Client: What is the target, and where does the binder sit on it?

Consultant: It is bacterial phosphopantetheine adenylyltransferase, an enzyme of coenzyme A biosynthesis. The site combines a largely hydrophobic helix face with neighbouring strands and charged loops. All structures and outcomes here are computed, and none is measured.

Client: The target sequence is: MKRIVYPGTFDPITRGHIDLVERASKLFDTVVLAVANSEKKQPMFALQERMELCAEALSHLPNIEVCSFTGLTVELAQEQNCHSILRGVRTVADYEYELQLANMNRALAPDLETVFLTPGESLSYVSSSLLREIASMGGDVSRFVPDNVMVALNARFSRK

The starting minibinder, 64 residues long, is: GRSREERREERREARREVLKKFSKKMEEILIDRDDFDDEDLEEIMEALFRQLPEELAEIDAEYA

Modelled complex:
């Protein structure tokens, strides 16, 4: 069984992330979406909330598992019986850094591969951090997030 | 004390811990890459790539 793990903060999950998972779901038997648990960063949405938003947003796919993690992705992959790590790549410059990370991860776990996929062109330039900023200013981000995330953003920013 | 093979194993383990440390730092940055503009990202990554060989060299000198 070919299992791949996709680590990220997903604060929140975007249509770009979903597109990447959809592409990976066609290539692997299971995609494990792993939500990073880092209290040091003070995410907008709590860990459990991010996990629930992800699970709902990906419920149309039959082969997605959602979990949380701390620590190294190589250890996460072993815990989840994954032989591959999924990374999204938007630019050539970012790819150079991602390649160096992939080489270090291979040194730590020789049987672990890194797979790079790109999201669709129209979705590749909008990050979770940009979406959070636009939404906080009252902007309409509905074209970049699934409906459940839009509801969560509206609830967050309508409070005084 | 320690045999030549035990010292080589200890050196490999020490180097592995350095690799884990730097891999964790790079992962944390790249997972949230969008929190950095291009200049800040380049500065941080260049600093890490400068530091990594220095720490490995310190390990190698210790176990020479």
């Amino acid at each position: 069984m070919k299992r791949i793990v996709y680590p990220g903060t997903f604060d929140p999950i975007t249509r770009g992330h979903i597109d990447l998972v959809e592409r990976a779901s066609k290539l692997f038997d299971t995609v494990v979406l792993a939500v990073a648990n880092s209290e040091k960063k003070q995410p907008m949405f709590a860990l459990q909330e991010r996990m629930e938003l992800c699970a709902e947003a990906l419920s149309h796919l039959p082969n997605i598992e959602v979990c949380s993690f701390t620590g190294l992705t190589v250890e996460l992959a072993q815990e989840q019986n994954c032989h591959s790590i999924l990374r999204g790549v938007r630019t050539v410059a970012d790819y150079e850094y991602e390649l160096q990370l992939a080489n270090m991860n291979r040194a730590l776990a020789p049987d672990l591969e890194t797979v790079f996929l790109t999201p669709g062109e129209s979705l590749s330039y909008v990050s979770s951090s940009l979406l959070r900023e636009i939404a906080s200013m009252g902007g309409d981000v509905s074209r970049f997030v699934p409906d459940n995330v839009m509801v969560a953003l509206n609830a967050r920013f309508s409070r005084k | 004390g320690r045999s030549r093979e035990e010292r080589r194993e200890e050196r490999r383990e020490a180097r592995r811990e350095v690799l884990k440390k730097f891999s964790k730092k790079m992962e944390e940055i790249l997972i949230d890459r969008d929190d950095f503009d291009d200049e800040d990202l380049e500065e941080i990554m260049e600093a890490l790539f400068r530091q990594l060989p220095e720490e490995l060299a310190e390990i190698d000198a210790e176990y020479a």

How do they meet?

Consultant: The binder's first helix lies along the target's Leu72, Leu101, Met104 and Leu108, while its second covers Tyr97. The loop between them faces the target's Lys41, Arg90, Asp94 and Arg132. Every mutation is on the binder, and the partners I name are the target's unless I say otherwise. Each round is compared with the working design, the best so far.

Client: What do Arg16Ile and Arg33Trp do together?

Consultant: Arg16, in the first helix, rests against Leu108 and hydrogen-bonds to its backbone. Arg33, in the loop, forms a salt bridge with Asp94, close to the like-charged Arg90. The pair is expected to make a much weaker binder. Ile16 only grazes Leu108, which the binder's Lys20 also lets go, and Trp33 lies against Arg90, Asp94 and Tyr97. The added bulk probably cannot replace the lost polar bonds, though either mutation could be responsible.

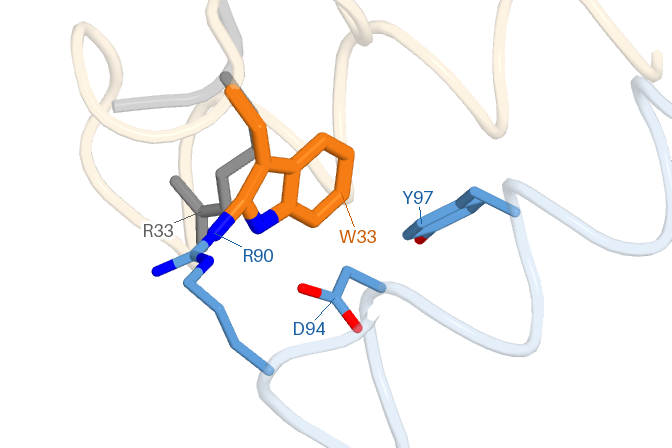
Arg33Trp near the target's Arg90, Asp94 and Tyr97, with the old side chain gray, the new one orange and target residues blue. Here and below, any dashes link polar atoms that lie close in one sampled model; the discussion ignores those that don't recur across predictions.

Client: What about Lys20Phe with Asp34Gly?

Consultant: Lys20 lies on Leu72 and Leu108 from the first helix, while the loop's Asp34 pairs with Arg90 and touches Ser127. This variant underperforms badly in silico. No reliable binding arrangement emerges, so contacts cannot explain it. A rigid ring may fit poorly, or glycine may loosen the loop.

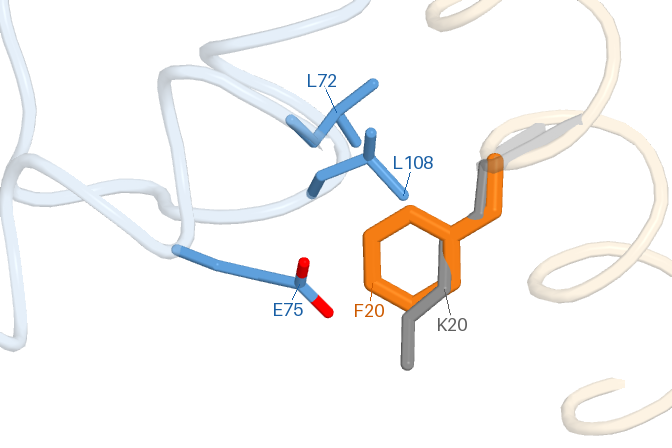
Lys20Phe with the target's Leu72, Glu75 and Leu108.

Client: And Glu27Lys with Leu30Tyr?

Consultant: Both are in the first helix. Glu27 hydrogen-bonds to the side chain and backbone of Thr73 and touches Leu101. Leu30 nestles against Tyr97, Glu98 and Leu101, its backbone bonded to Arg87. The mutations are predicted to destabilize the complex severely. The binder's placement is too uncertain to read contacts, leaving charge reversal and crowding as possibilities.

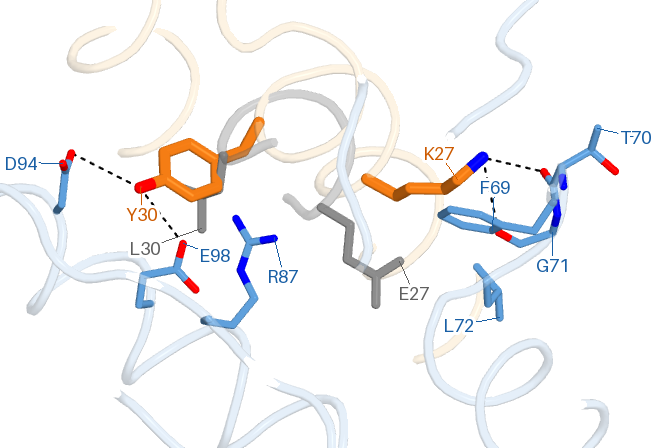
Glu27Lys and Leu30Tyr near the target's Leu72, Arg87, Asp94 and Glu98.

Client: How does Glu46Asp fare?

Consultant: Glu46, in the second helix, has no lasting contact with the target. The modelled interaction stays about the same. Asp46 brushes Tyr97, and the binder's Arg33 moves away from Arg90. Keeping the charge at a peripheral position apparently changes little.

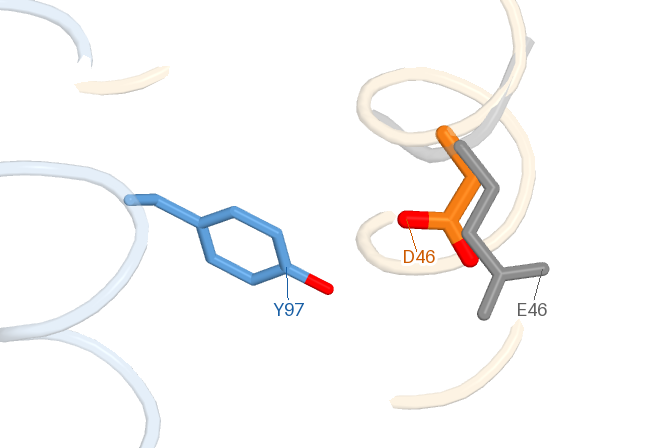
Glu46Asp beside the target's Tyr97.

Client: What happens with Met45Gln?

Consultant: Met45 presses on Tyr97 from the second helix. With glutamine there, the modelled interaction gets far weaker. Gln45 hardly reaches the ring. The binder's Ile44 and Leu48 pick up contacts, but its Met26 loses Gln100, its Leu30 loses Glu98, and its Asp32 loses a salt bridge to Lys41. A polar amide probably covers the ring poorly and shifts the surrounding fit.

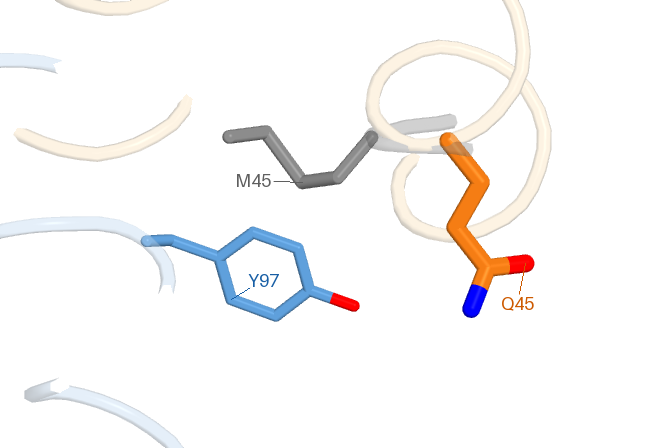
Met45Gln beside the target's Tyr97.

Client: And Leu41Tyr?

Consultant: The binder's Leu41 also leans on Tyr97 from the second helix. The variant underperforms in silico. Tyr41 keeps that contact and hydrogen-bonds to Asp94, while the binder's Glu42 bonds to Tyr97 and its Asp35 pairs with the target's Lys41. Those gains do not explain the result, although stripping water from the hydroxyl might cost more than its bond returns.

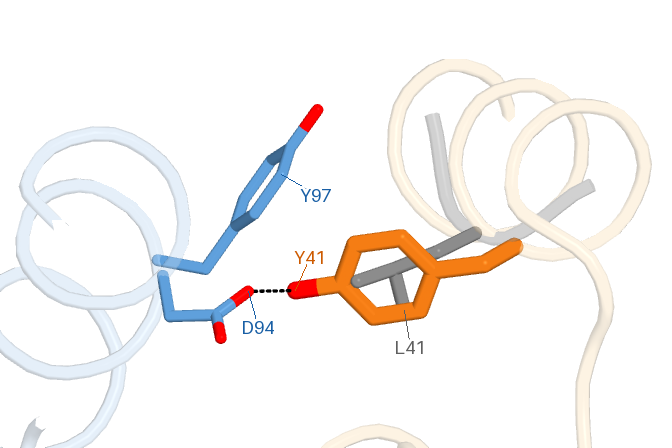
Leu41Tyr with the target's Asp94 and Tyr97.

Client: What about Ser23Ala with Leu41Phe?

Consultant: Ser23, in the first helix, hydrogen-bonds to Asn105, and Leu41 sits on Tyr97. This is expected to be a stronger binder, and it becomes the working design. Ala23 lightly touches Leu72, Leu101, Met104, Asn105 and Leu108, while Phe41 stays on Tyr97. Alanine favors helices and may suit these mostly nonpolar surroundings, and phenylalanine offers a ring without a hydroxyl. Neither can be credited alone.

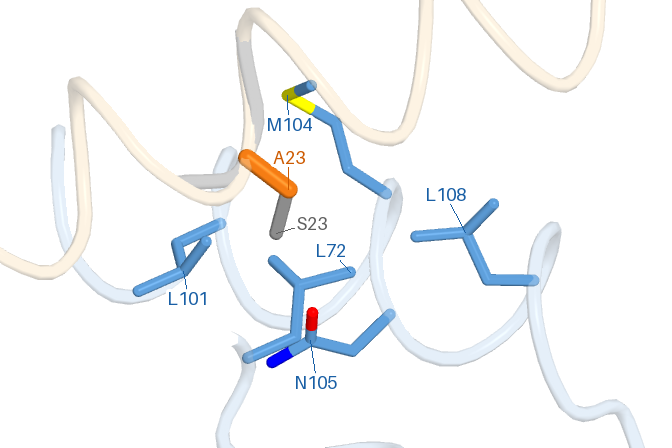
Ser23Ala amid the target's Leu72, Leu101, Met104, Asn105 and Leu108.

Client: What does Glu27Leu do?

Consultant: Glu27 hydrogen-bonds to Thr73 and now lies against both Leu72 and Leu101. Predicted binding is essentially unchanged, so the working design keeps glutamate. Leu27 gives up the bonds and meets Pro7, Phe69 and Leu101. Elsewhere, the binder's Lys24 reaches Gly71 and its Leu52 leaves Met104. Hydrophobic contact seems to compensate for the lost bonds.

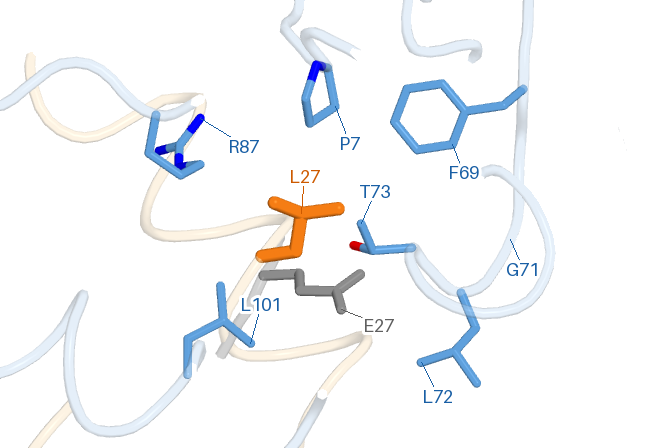
Glu27Leu near the target's Pro7, Phe69, Thr73 and Leu101.

Client: And Ile31Phe?

Consultant: Ile31, at the end of the first helix, touches only Gly8. The mutation is predicted to stabilize the complex and joins the working design. Phe31 reaches Pro7, Gly8, Ala36, Phe69 and Arg87, and the binder's Lys20 gains a salt bridge to Glu75. The larger ring probably fills a hollow among the target's strands that isoleucine leaves partly empty.

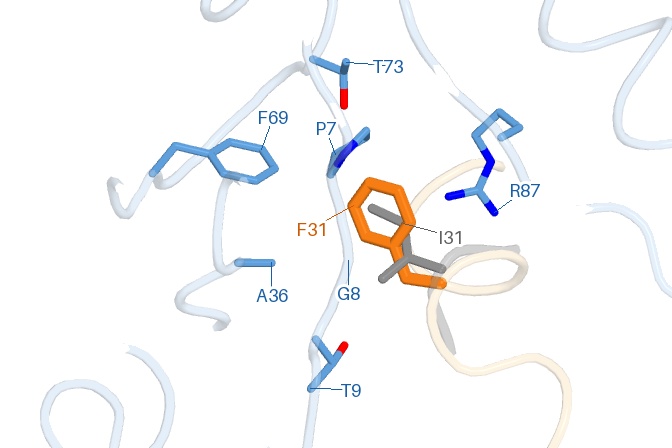
Ile31Phe among the target's Pro7, Gly8, Ala36, Phe69 and Arg87.

Client: How do Asp34Arg and Asp35Glu fare?

Consultant: In the loop, Asp34 pairs with Arg90 and touches Ser127, while Asp35 bridges to Lys41 and Arg132. The variant performs about equally in silico and is not kept. Arg34 sits near the like-charged Arg90 but pairs with Asp94, and its backbone bonds to Ser129. Glu35 keeps only Arg132, while the backbone of the binder's Glu28 bonds to Lys41. With both charges on offer, this patch apparently lets position 34 swap partners.

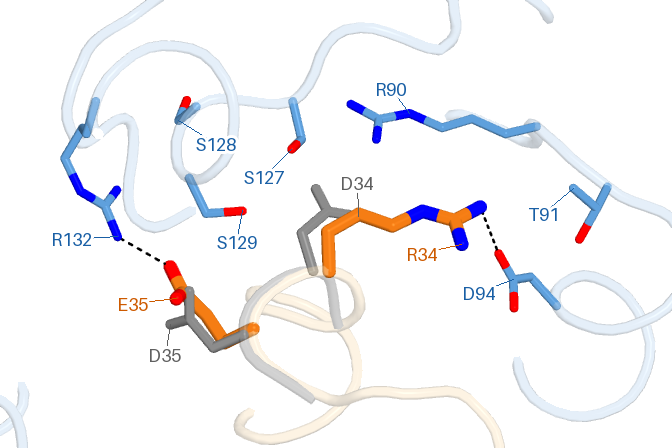
Asp34Arg and Asp35Glu near the target's Arg90, Asp94, Ser129 and Arg132.

Client: What about Arg11Gln?

Consultant: Arg11, early in the first helix, has no regular partner on the target. The modelled interaction holds level, and the working design stands. Gln11 finds no partner either, presumably being too far away.

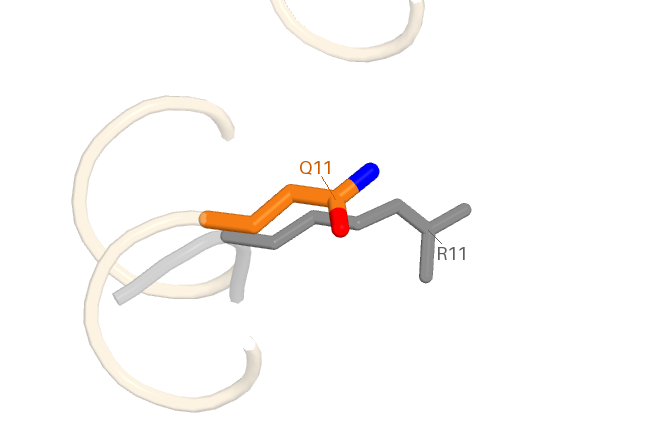
Arg11Gln, with no target residue close enough to draw.

Client: And Leu19Met with Asp34Phe?

Consultant: Leu19 rests on Leu108 from the first helix, and Asp34 has its Arg90 salt bridge and Ser127 contact. The result is expected to be a weaker binder. Met19 spans Met104 and Leu108, while Phe34 lies against Arg90 and Ser127, its backbone bonded to Ser129. The binder's Glu46 bonds to Tyr97, and its Met26 loses Gln100. Unlike aspartate or arginine, phenylalanine cannot form a salt bridge, which may be the cost, though methionine could contribute.

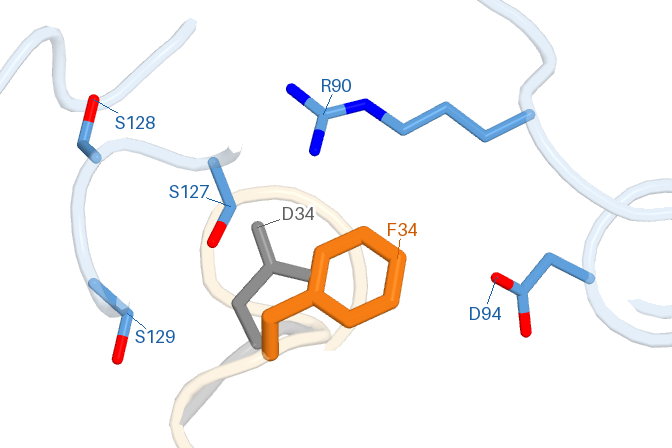
Asp34Phe near the target's Arg90, Asp94, Ser127 and Ser129.

Client: What happens when Glu46Asp comes with Pro53Gly?

Consultant: Both are in the second helix, where Glu46 now skims Tyr97 and Pro53 has no settled target contact. The pair outperforms the working design in silico and is carried forward. Asp46 sits against Tyr97 and hydrogen-bonds to it, while Gly53 stays clear of the target. The binder's Met26 loses Gln100 and Leu101, and its Glu27 also leaves Leu101. Removing proline may let the helix settle differently. Glu46Asp alone is neutral in the earlier round, but on a different background, so the credit remains uncertain.

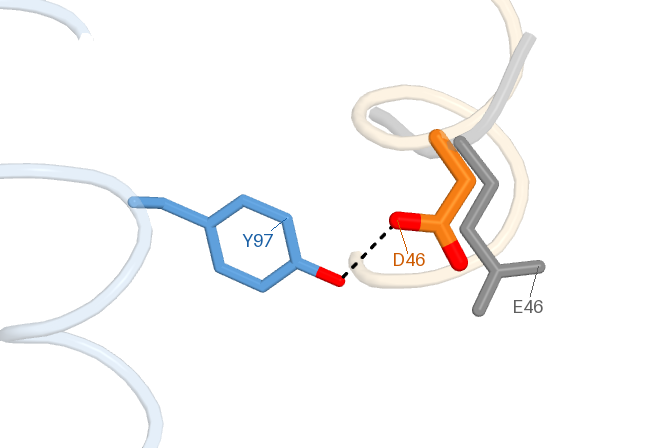
Glu46Asp next to the target's Tyr97.

Client: What does Glu27Gln do?

Consultant: Glu27 still touches Leu72 and hydrogen-bonds to Thr73. The complex is predicted to be about as stable, and glutamate stays. Gln27 keeps those interactions and adds a bond to the backbone of Gly71. As with leucine, the result suggests that negative charge is dispensable here.

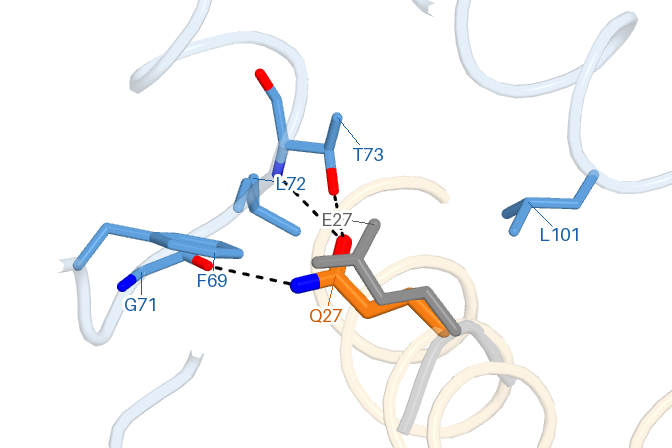
Glu27Gln with the target's Gly71, Leu72 and Thr73.

Client: And Arg2Leu?

Consultant: Arg2, at the binder's N-terminal tip, makes no consistent contact with the target. Expected binding hardly moves, and the mutation is left out. Leu2 also stays off the interface, which probably explains the indifference.

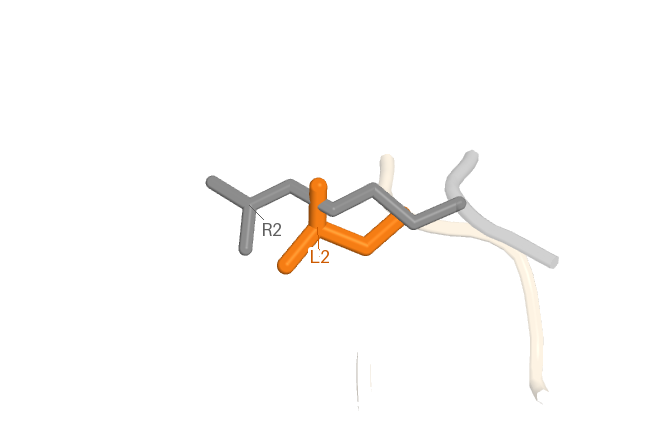
Arg2Leu, with no target residue near enough to show.

Client: What about Phe22Val with Asp35Phe?

Consultant: Phe22, in the first helix, just brushes Met104. Asp35 bridges to Lys41 and Arg132 and now hydrogen-bonds to Ser129. The modelled interaction gets much weaker, so neither mutation is kept. Val22 settles on Met104, and the binder's Met26 and Glu27 regain Leu101. Phe35, however, finds no stable partner, and the binder's Asp34 loses its backbone bond to Ser129. Losing the acid is a plausible cause, though shrinking Phe22 might also disturb the binder's own core.

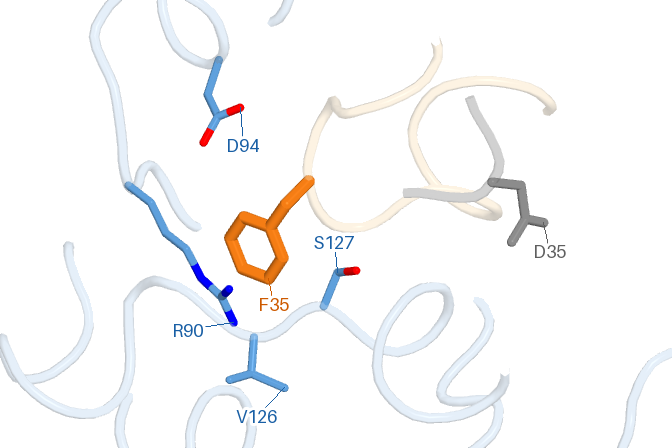
Asp35Phe near the target's Arg90, Asp94, Val126 and Ser127, with the old binder laid onto the new pose.

Client: Which design comes out best overall?

Consultant: The one carrying Ser23Ala, Ile31Phe, Leu41Phe, Glu46Asp and Pro53Gly. It is expected to be a far stronger binder than the start, and its interface is modelled with confidence. Its sequence is: GRSREERREERREARREVLKKFAKKMEEILFDRDDFDDEDFEEIMDALFRQLGEELAEIDAEYA

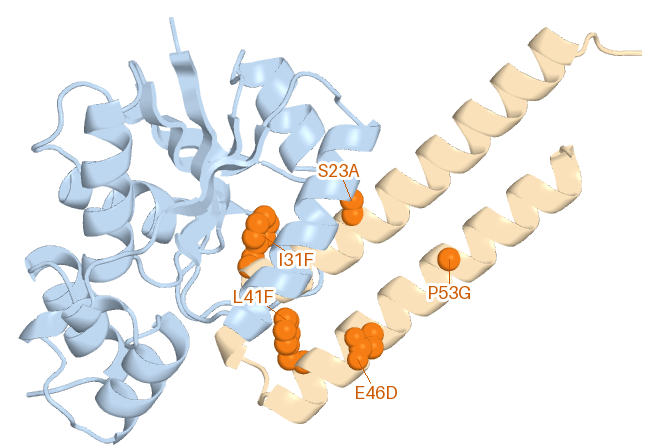
The whole final complex, with the target pale blue, the binder pale orange and side chains that differ from the start as orange spheres.

Client: So what does this target want from a binder?

Consultant: The predictions favor phenylalanine at binder position 31, filling the hollow by the target's Pro7, Ala36 and Phe69. They favor nonpolar cover for its Tyr97 from the binder's Phe41, Met45 and Phe49, with Asp46 bonding alongside. Along the target's helix, the best design keeps Leu19, Met26, Leu30 and Leu52, a small Ala23, and the long Arg16 and Lys20. Ala23, Phe41, Asp46 and Gly53 improve the prediction only in pairs, so their individual worth is unknown.

In the binder's loop, the predictions favor charged side chains: acids at 32 and 35 facing the target's Lys41 and Arg132, Arg33 facing its Asp94, and a salt-bridging residue at 34. Position 27 accepts glutamate, glutamine or leucine, while 2 and 11 seem to matter little. They argue against glutamine at 45 and tyrosine at 41. Less certainly, since these come in paired mutations, they disfavor aromatic rings at 20, 30 and 33 to 35, glycine at 34, lysine at 27, and smaller branched residues at 16 and 22.